Reshaping a nanobody against a RelE/ParE family toxin

The starting design is a 119-residue nanobody that sits side-on against its target, using part of its framework as well as its CDR loops. The target is a RelE/ParE family toxin from a type II toxin-antitoxin system of Methanomicrobiales. All structures and binding outcomes here are computed rather than measured.

Target sequence: MGLYEILVKAGAEKDITRLPYDVVPRILKKIEALSETPIPHGARKVSGTESLYRIRAGDYRIIYEVSHERRQITIVYVRHRHSAYRRL

Starting nanobody: QVQLQESGGGLVQAGGSLRLSCAASGYIASNLRFAWYRQAPGKEREFVAAIQSDGPTHYADSVKGRFTISRDNAKNTVYLQMNSLKPEDTAVYYCAALGIYSGRIYIYWGQGTQVTVSS

Backbone model:
């Protein structure tokens, strides 16, 4: 059967375009792998939600939504796990 | 879909120059960003240079002042001019393209071209 389609929300688009160039290959590889395995080992359900998950890629978290009905993955955010420290 | 083919690698003495080319074929979105990455034996792939769809460029600190990325949109080709080459520049060089269009992400990698810099 076919892979899940990968969609990207505007917020995640901005996050990806602002990534340090050295981390881009790892992030994109993790995102692409979701098309085959929407809920990989190590994925965590986001508390208080029905369809949001997160996975780690080094120091970054990828927040995404899974729709099994539509066979779609929607990337919502790609954020550094220590984003609060960046404001300092 | 886009296919990327690198060329221009080879053996060169330290202090020499090479120009790498990355020819893109297939459907080419005008907003594609191109980058060069390299991988030396036993090391992780590392960033070298990038060029945005509208022209701005970025370079790794290790190559600033020596390497120049450029693009020729009429030929759908991206170049990496490498001057003042050092043995530390020895690696397989990969071209990559990234595009986001209509809420979808497009990621393309070339097969790589070997650059070897002898002392």
């Amino acid at each position: 059967m076919g892979l899940y389609e990968i969609l990207v929300k505007a917020g995640a688009e901005k996050d990806i375009t602002r990534l340090p160039y050295d981390v881009v290959p790892r992030i994109l590889k993790k995102i692409e792998a979701l098309s085959e395995t929407p809920i990989p080992h190590g994925a965590r359900k986001v508390s208080g939600t029905e369809s949001l998950y997160r996975i780690r890629a080094g120091d970054y978290r990828i927040i995404y939504e899974v729709s099994h009905e539509r066979r779609q993955i929607t990337i919502v955010y790609v954020r550094h796990r220590h984003s609060a420290y960046r404001r300092l | 879909q886009v296919q990327l083919q690198e060329s221009g690698g080879g053996l060169v003495q330290a202090g020499g120059s090479l120009r790498l080319s990355c020819a893109a074929s297939g459907y080419i979105a005008s907003n594609l960003r191109f980058a060069w990455y390299r991988q030396a034996p036993g090391k992780e792939r590392e960033f070298v240079a990038a060029i945005q769809s509208d022209g701005p460029t970025h370079y790794a600190d290790s190559v600033k002042g020596r390497f120049t990325i450029s693009r020729d949109n009429a030929k759908n080709t991206v170049y990496l001019q490498m001057n003042s080459l050092k043995p530390e520049d020895t690696a397989v060089y990969y071209c990559a393209a990234l595009g986001i269009y209509s809420g979808r992400i497009y990621i393309y990698w070339g097969q790589g071209t070997q650059v070897t810099v002898s002392s």

Residues are numbered sequentially along each chain, without an antibody scheme. At one end of the interface, the nanobody surrounds the toxin's Tyr21. Its Phe47, Ala50 and His58 lie against that tyrosine, Gln52 hydrogen-bonds to it, and Tyr37 bonds to its backbone. Nearby, Phe47 meets the toxin's Asp22, Tyr37 and Trp109 cover its Pro25, and Arg33 rests on its Thr17.

CDR3 holds the other end. Leu98, Ile100, Ile105 and Ile107 spread over a patch made of the toxin's Val8, Ile16 and Leu28, edged by its Glu13 and Glu32. Along a toxin strand, the nanobody's Gly103 pairs backbone to backbone with Val8, while its Arg104 lies on Leu7 and forms a salt bridge with Glu5.

Each mutant is made from and compared with the best design so far, called the reference. All replacements are in the nanobody.

The first mutant is Leu32→Tyr in CDR1, and computed binding goes down. Neither side chain keeps a lasting contact with the toxin, so the contacts do not explain the drop.

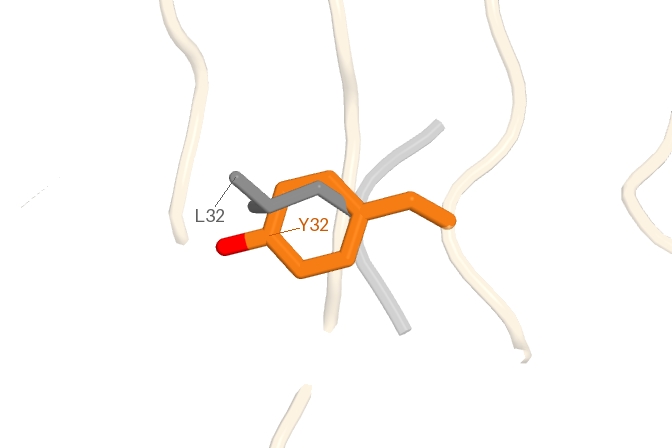
Leu32→Tyr, with the old side chain in gray and the new in orange; toxin residues, blue in other close-ups, are too distant to be drawn. The close-ups each come from a single predicted structure, whose polar contacts are dashed; the discussion ignores those that don't recur across predictions.

Tyr101→Ala in CDR3 also comes out behind in the prediction. This position has no steady hold on the toxin before or after. The tyrosine might help shape the loop, but that is only a guess.

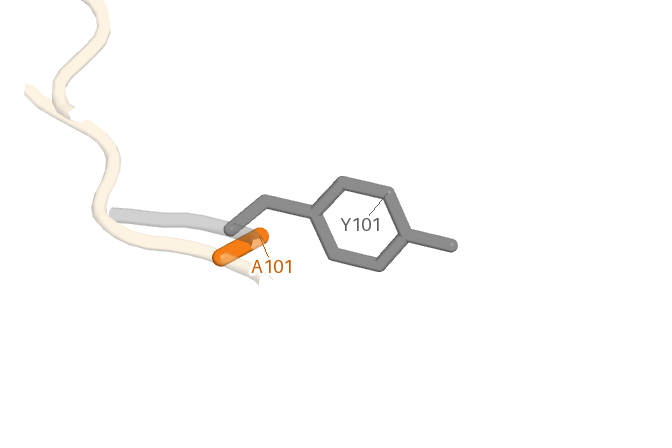
Tyr101→Ala, with no toxin residue near enough to show.

With Arg33→Gly in CDR1 and Ile105→Leu in CDR3, predicted affinity is far lower. In the reference, Arg33 touches the toxin's Thr17 and Ile105 sits against its Val8 and Ile16. The mutant cannot be placed reliably on the toxin. Glycine removes a side chain and leucine moves a branch point, and either or both could be responsible.

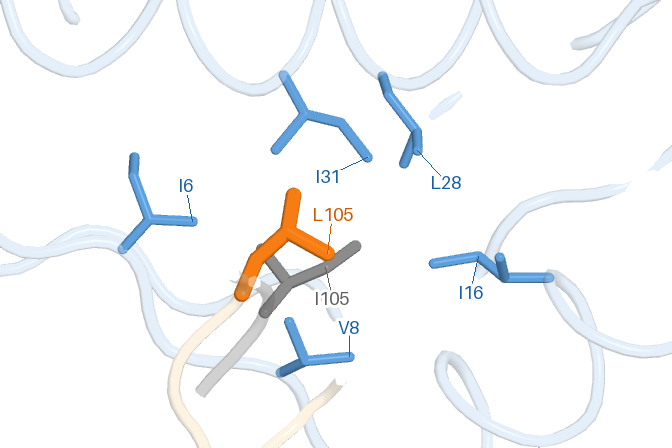
Ile105→Leu among the toxin's Ile6, Val8, Ile16, Leu28 and Ile31.

Pairing Gln52→Trp with His58→Ile in CDR2 sends computed binding sharply down. Both original residues engage the toxin's Tyr21, and without them no dependable binding arrangement emerges. A bulky tryptophan may crowd the tyrosine, though its effect cannot be separated from the isoleucine's.

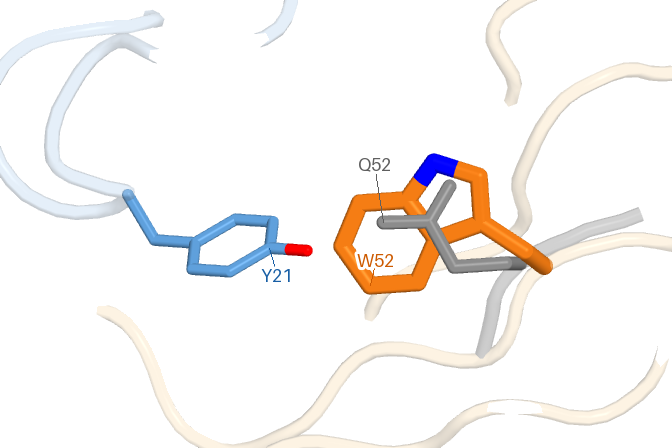
Gln52→Trp, laid onto the reference's pose beside the toxin's Tyr21.

At the same positions, Gln52→Glu and His58→Lys come out ahead in the prediction. Glu52 keeps the hydrogen bond to the toxin's Tyr21, Lys58 lies against that residue, and the nanobody's Arg33 now joins them. A carboxylate is a good acceptor for a tyrosine hydroxyl, and lysine's long stem can lie along a ring, but neither replacement can be credited alone. Both go into the new reference.

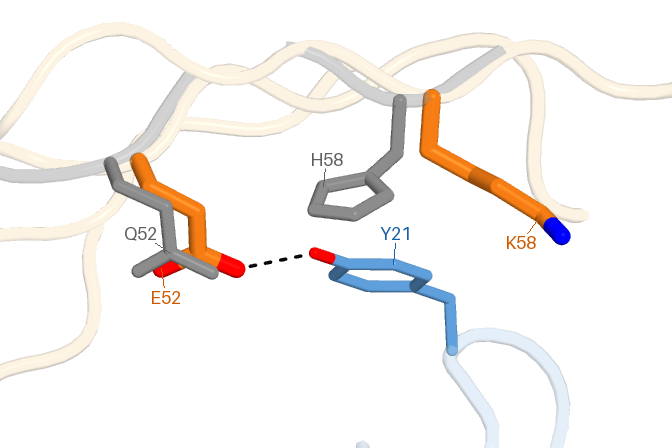
Gln52→Glu and His58→Lys around the toxin's Tyr21.

Ile100→Asn in CDR3 gives lower predicted affinity. In the current reference, the isoleucine touches the toxin's Glu13 and Ile16. Asparagine adds a hydrogen bond to Glu13 but lets go of Ile16, and among other shifts the nanobody's Phe47 loses its backbone bond to the toxin's Asp22. The new polar contact seems a poor trade for hydrophobic cover.

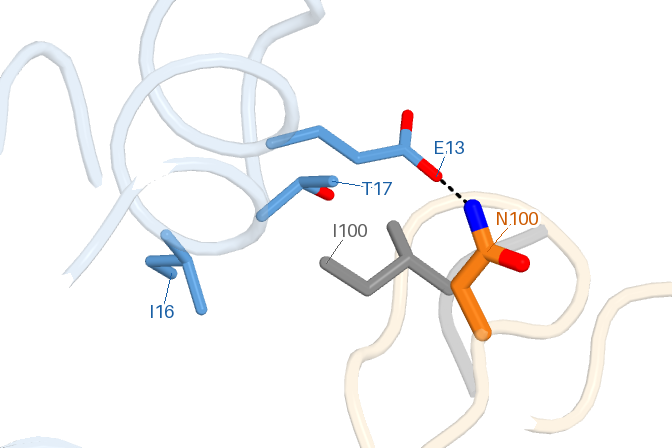
Ile100→Asn near the toxin's Glu13, Ile16 and Thr17.

Computed binding goes down for Leu98→His with Ile100→Leu, both in CDR3. Leu98 only grazes the toxin's Ile16 and Leu28, whereas histidine settles against its Val24 and Leu28. Leu100 keeps the toxin's Glu13 but exchanges Ile16 for Val8. The cost could come from putting a polar ring on a greasy surface, from leaving Ile16, or from both.

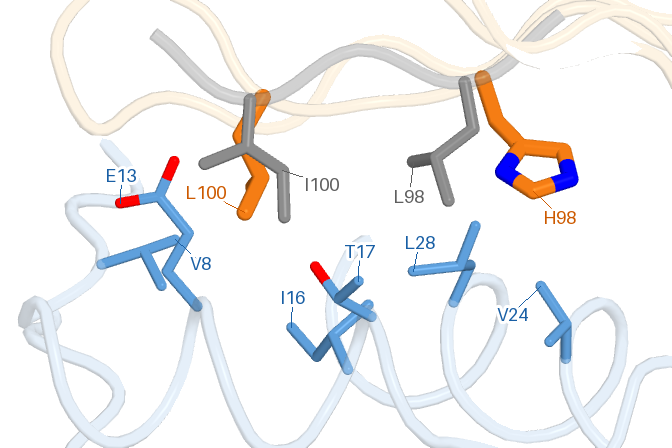
Leu98→His and Ile100→Leu with the toxin's Val8, Glu13, Ile16, Thr17, Val24 and Leu28.

The CDR2 mutant Lys58→Met falls behind in the prediction. Methionine lies against the toxin's Tyr21 just as lysine does, so the contacts offer no explanation. Since the side chains have similar reach, lysine's charged tip may be what matters.

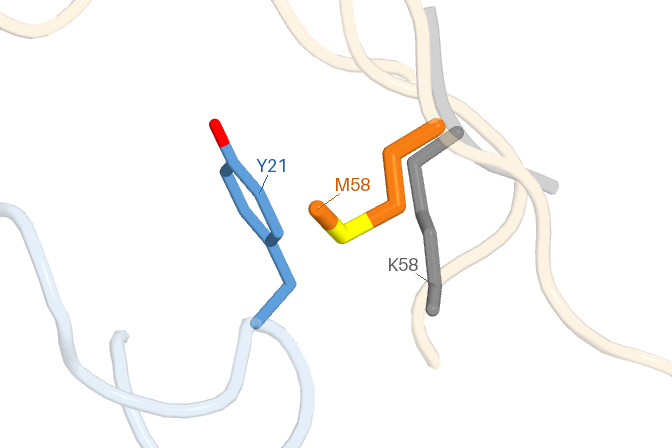
Lys58→Met next to the toxin's Tyr21.

When Ile100→Arg and Gly103→Leu are made together in CDR3, predicted affinity is lower. Arg100 gains a salt bridge with the toxin's Glu13 but loses its Ile16. Leu103 keeps the backbone bond to the toxin's Val8 and reaches its Leu7, while the neighboring Arg104 gives up both Leu7 and the salt bridge to Glu5. The new contacts appear to come at the expense of useful old ones.

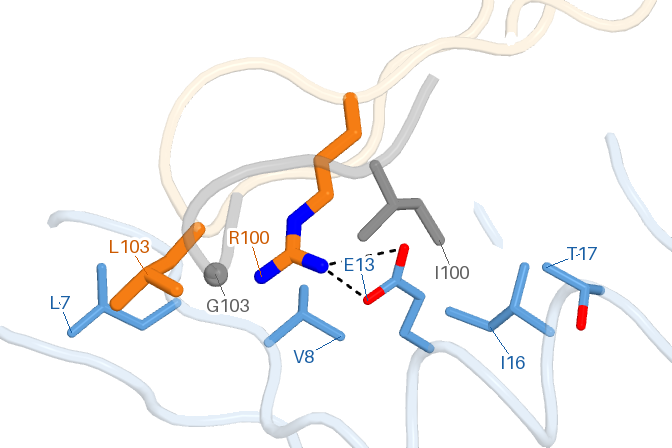
Ile100→Arg and Gly103→Leu with the toxin's Leu7, Val8, Glu13, Ile16 and Thr17.

Leu98→Val with Ile105→Val comes out far behind in the prediction. In the reference, Ile105 nestles among the toxin's Val8, Leu28 and Ile31, and Leu98 skims the same patch. With each side chain a carbon shorter, the nanobody's placement becomes uncertain. Perhaps CDR3 no longer fills the space over this hydrophobic surface.

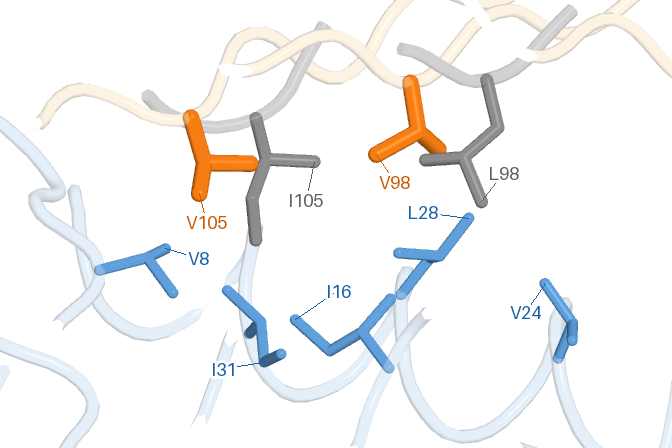
Leu98→Val and Ile105→Val with the toxin's Val8, Ile16, Val24, Leu28 and Ile31.

Further along CDR3, Ile107→Tyr makes computed binding go up. Where isoleucine touches the toxin's Leu28, tyrosine stretches across its Pro25, Leu28, Lys29 and Glu32, with some reshuffling of neighboring CDR3 contacts. A broad ring with a polar tip plausibly suits this helix face, which mixes hydrophobic and charged residues. Tyr107 is carried forward.

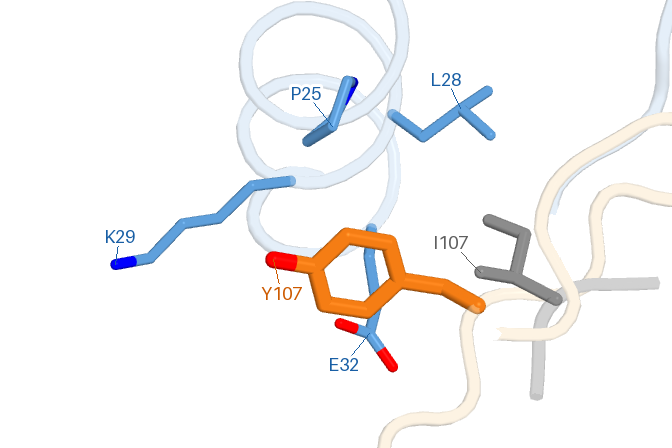
Ile107→Tyr alongside the toxin's Pro25, Leu28, Lys29 and Glu32.

Predicted affinity is much lower with Ile105→Trp. Like the isoleucine, tryptophan touches the toxin's Leu28 and Ile31, and it trades Glu32 for Val8. However, Leu98 comes away from the toxin's Val24 and Pro25, and Tyr107 also leaves Pro25. The large ring may wedge the loop out of position, though these shifts alone hardly explain so large a drop.

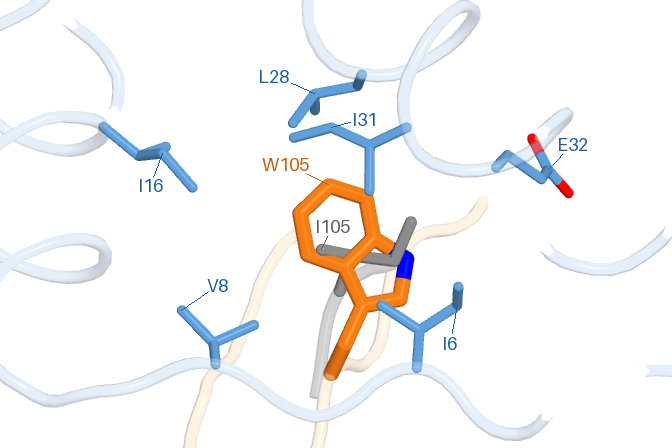
Ile105→Trp amid the toxin's Ile6, Val8, Ile16, Leu28, Ile31 and Glu32.

With Ile100→Phe, predicted affinity is higher. Phenylalanine stays on the toxin's Glu13 and Ile16 and leaves its Val8 to the nanobody's Ile105, while Leu98 moves from the toxin's Val24 and Pro25 to its Leu28. Unlike asparagine, leucine and arginine here, the ring preserves the contact with Ile16, which suggests that covering this residue matters. Phe100 joins the reference.

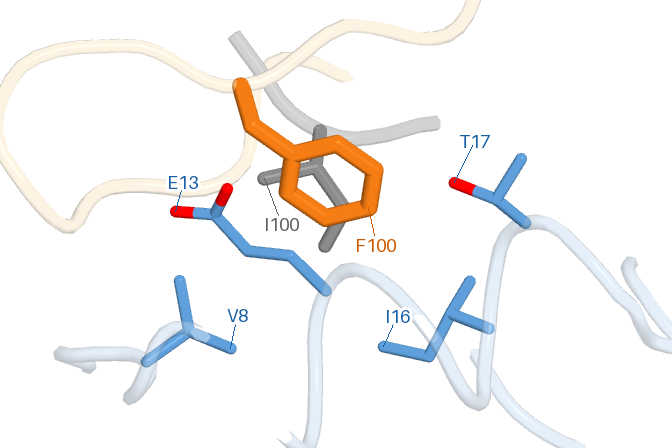
Ile100→Phe beside the toxin's Val8, Glu13, Ile16 and Thr17.

Combining Ala50→Leu in CDR2 with Leu98→Phe in CDR3 brings computed binding down. Phe98 touches the toxin's Val24 as well as its Leu28, and Leu50 still meets its Tyr21. But Arg33 and Glu52 both lose hold of that tyrosine, and Arg33 loses a hydrogen bond to the toxin's Thr17 backbone. Leucine may crowd the tyrosine's pocket, although the phenylalanine could share the blame.

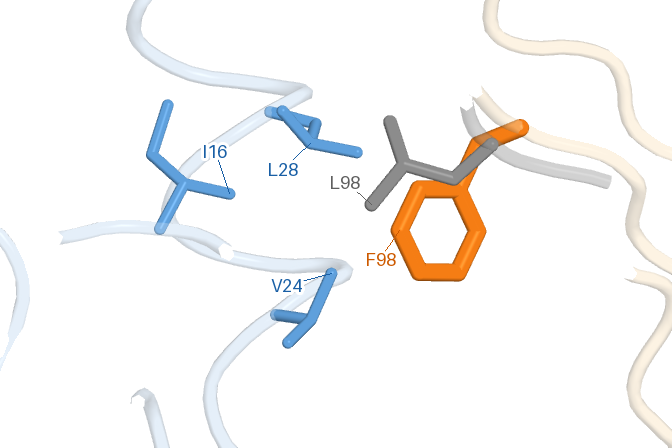
Leu98→Phe near the toxin's Ile16, Val24 and Leu28.

Glu52→Arg in CDR2 leaves computed binding about the same. The hydrogen bond to the toxin's Tyr21 disappears, and arginine merely brushes that residue. Apparently neither the bond nor the negative charge is essential in this design. The reference keeps Glu52.

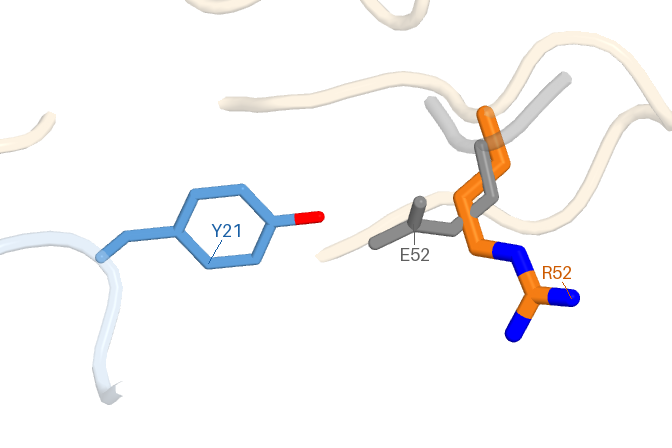
Glu52→Arg beside the toxin's Tyr21.

Asn31→Thr in CDR1 comes out roughly level in the prediction. Neither residue has a lasting contact with the toxin, consistent with a mild change outside the interface. Asn31 stays.

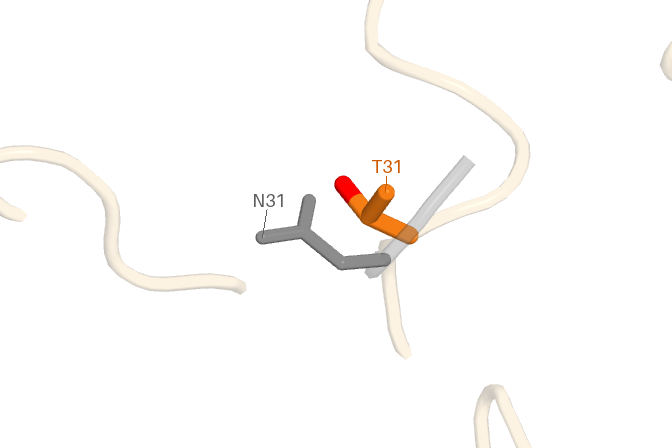
Asn31→Thr, with no toxin residue close enough to draw.

The best design overall carries Gln52→Glu, His58→Lys, Ile100→Phe and Ile107→Tyr. Its predicted affinity is far higher than the starting design's, and its interface is modelled with confidence.

Final nanobody: QVQLQESGGGLVQAGGSLRLSCAASGYIASNLRFAWYRQAPGKEREFVAAIESDGPTKYADSVKGRFTISRDNAKNTVYLQMNSLKPEDTAVYYCAALGFYSGRIYYYWGQGTQVTVSS

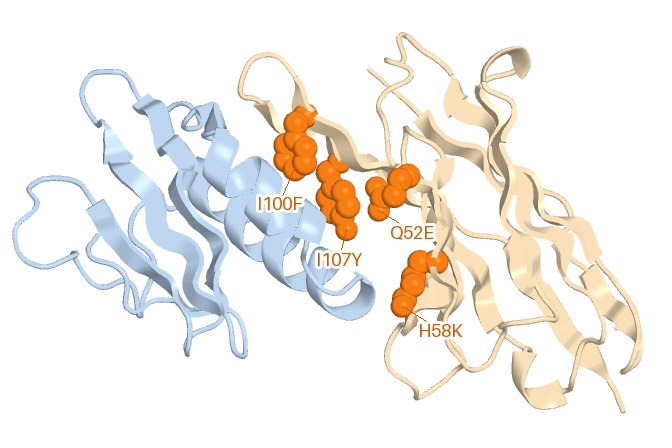
The whole final complex, with the toxin in pale blue, the nanobody in pale orange and the side chains that differ from the start as orange spheres.

Against this toxin, the predictions favor a close but uncrowded fit around its Tyr21. The nanobody supplies that with Arg33, a small Ala50 and polar residues at 52 and 58. Lysine does better than methionine at 58, while 52 tolerates either charge. The framework aromatics Tyr37, Phe47 and Trp109 cover the toxin's Tyr21, Asp22 and Pro25, although no mutant tests them.

In CDR3, the predictions favor hydrophobic side chains of matching size: phenylalanine at 100 over the toxin's Ile16, leucine at 98 and tyrosine at 107 on its Leu28, and isoleucine at 105 between its Val8 and Leu28. Gly103 and Arg104 secure the toxin's strand. Position 105 calls for the most care, since every mutant that alters it falls far behind, though only tryptophan is tested alone. The predictions also argue against adding bulk around the toxin's Tyr21, on the evidence of paired replacements, and against giving up its Ile16 for a polar bond to its Glu13.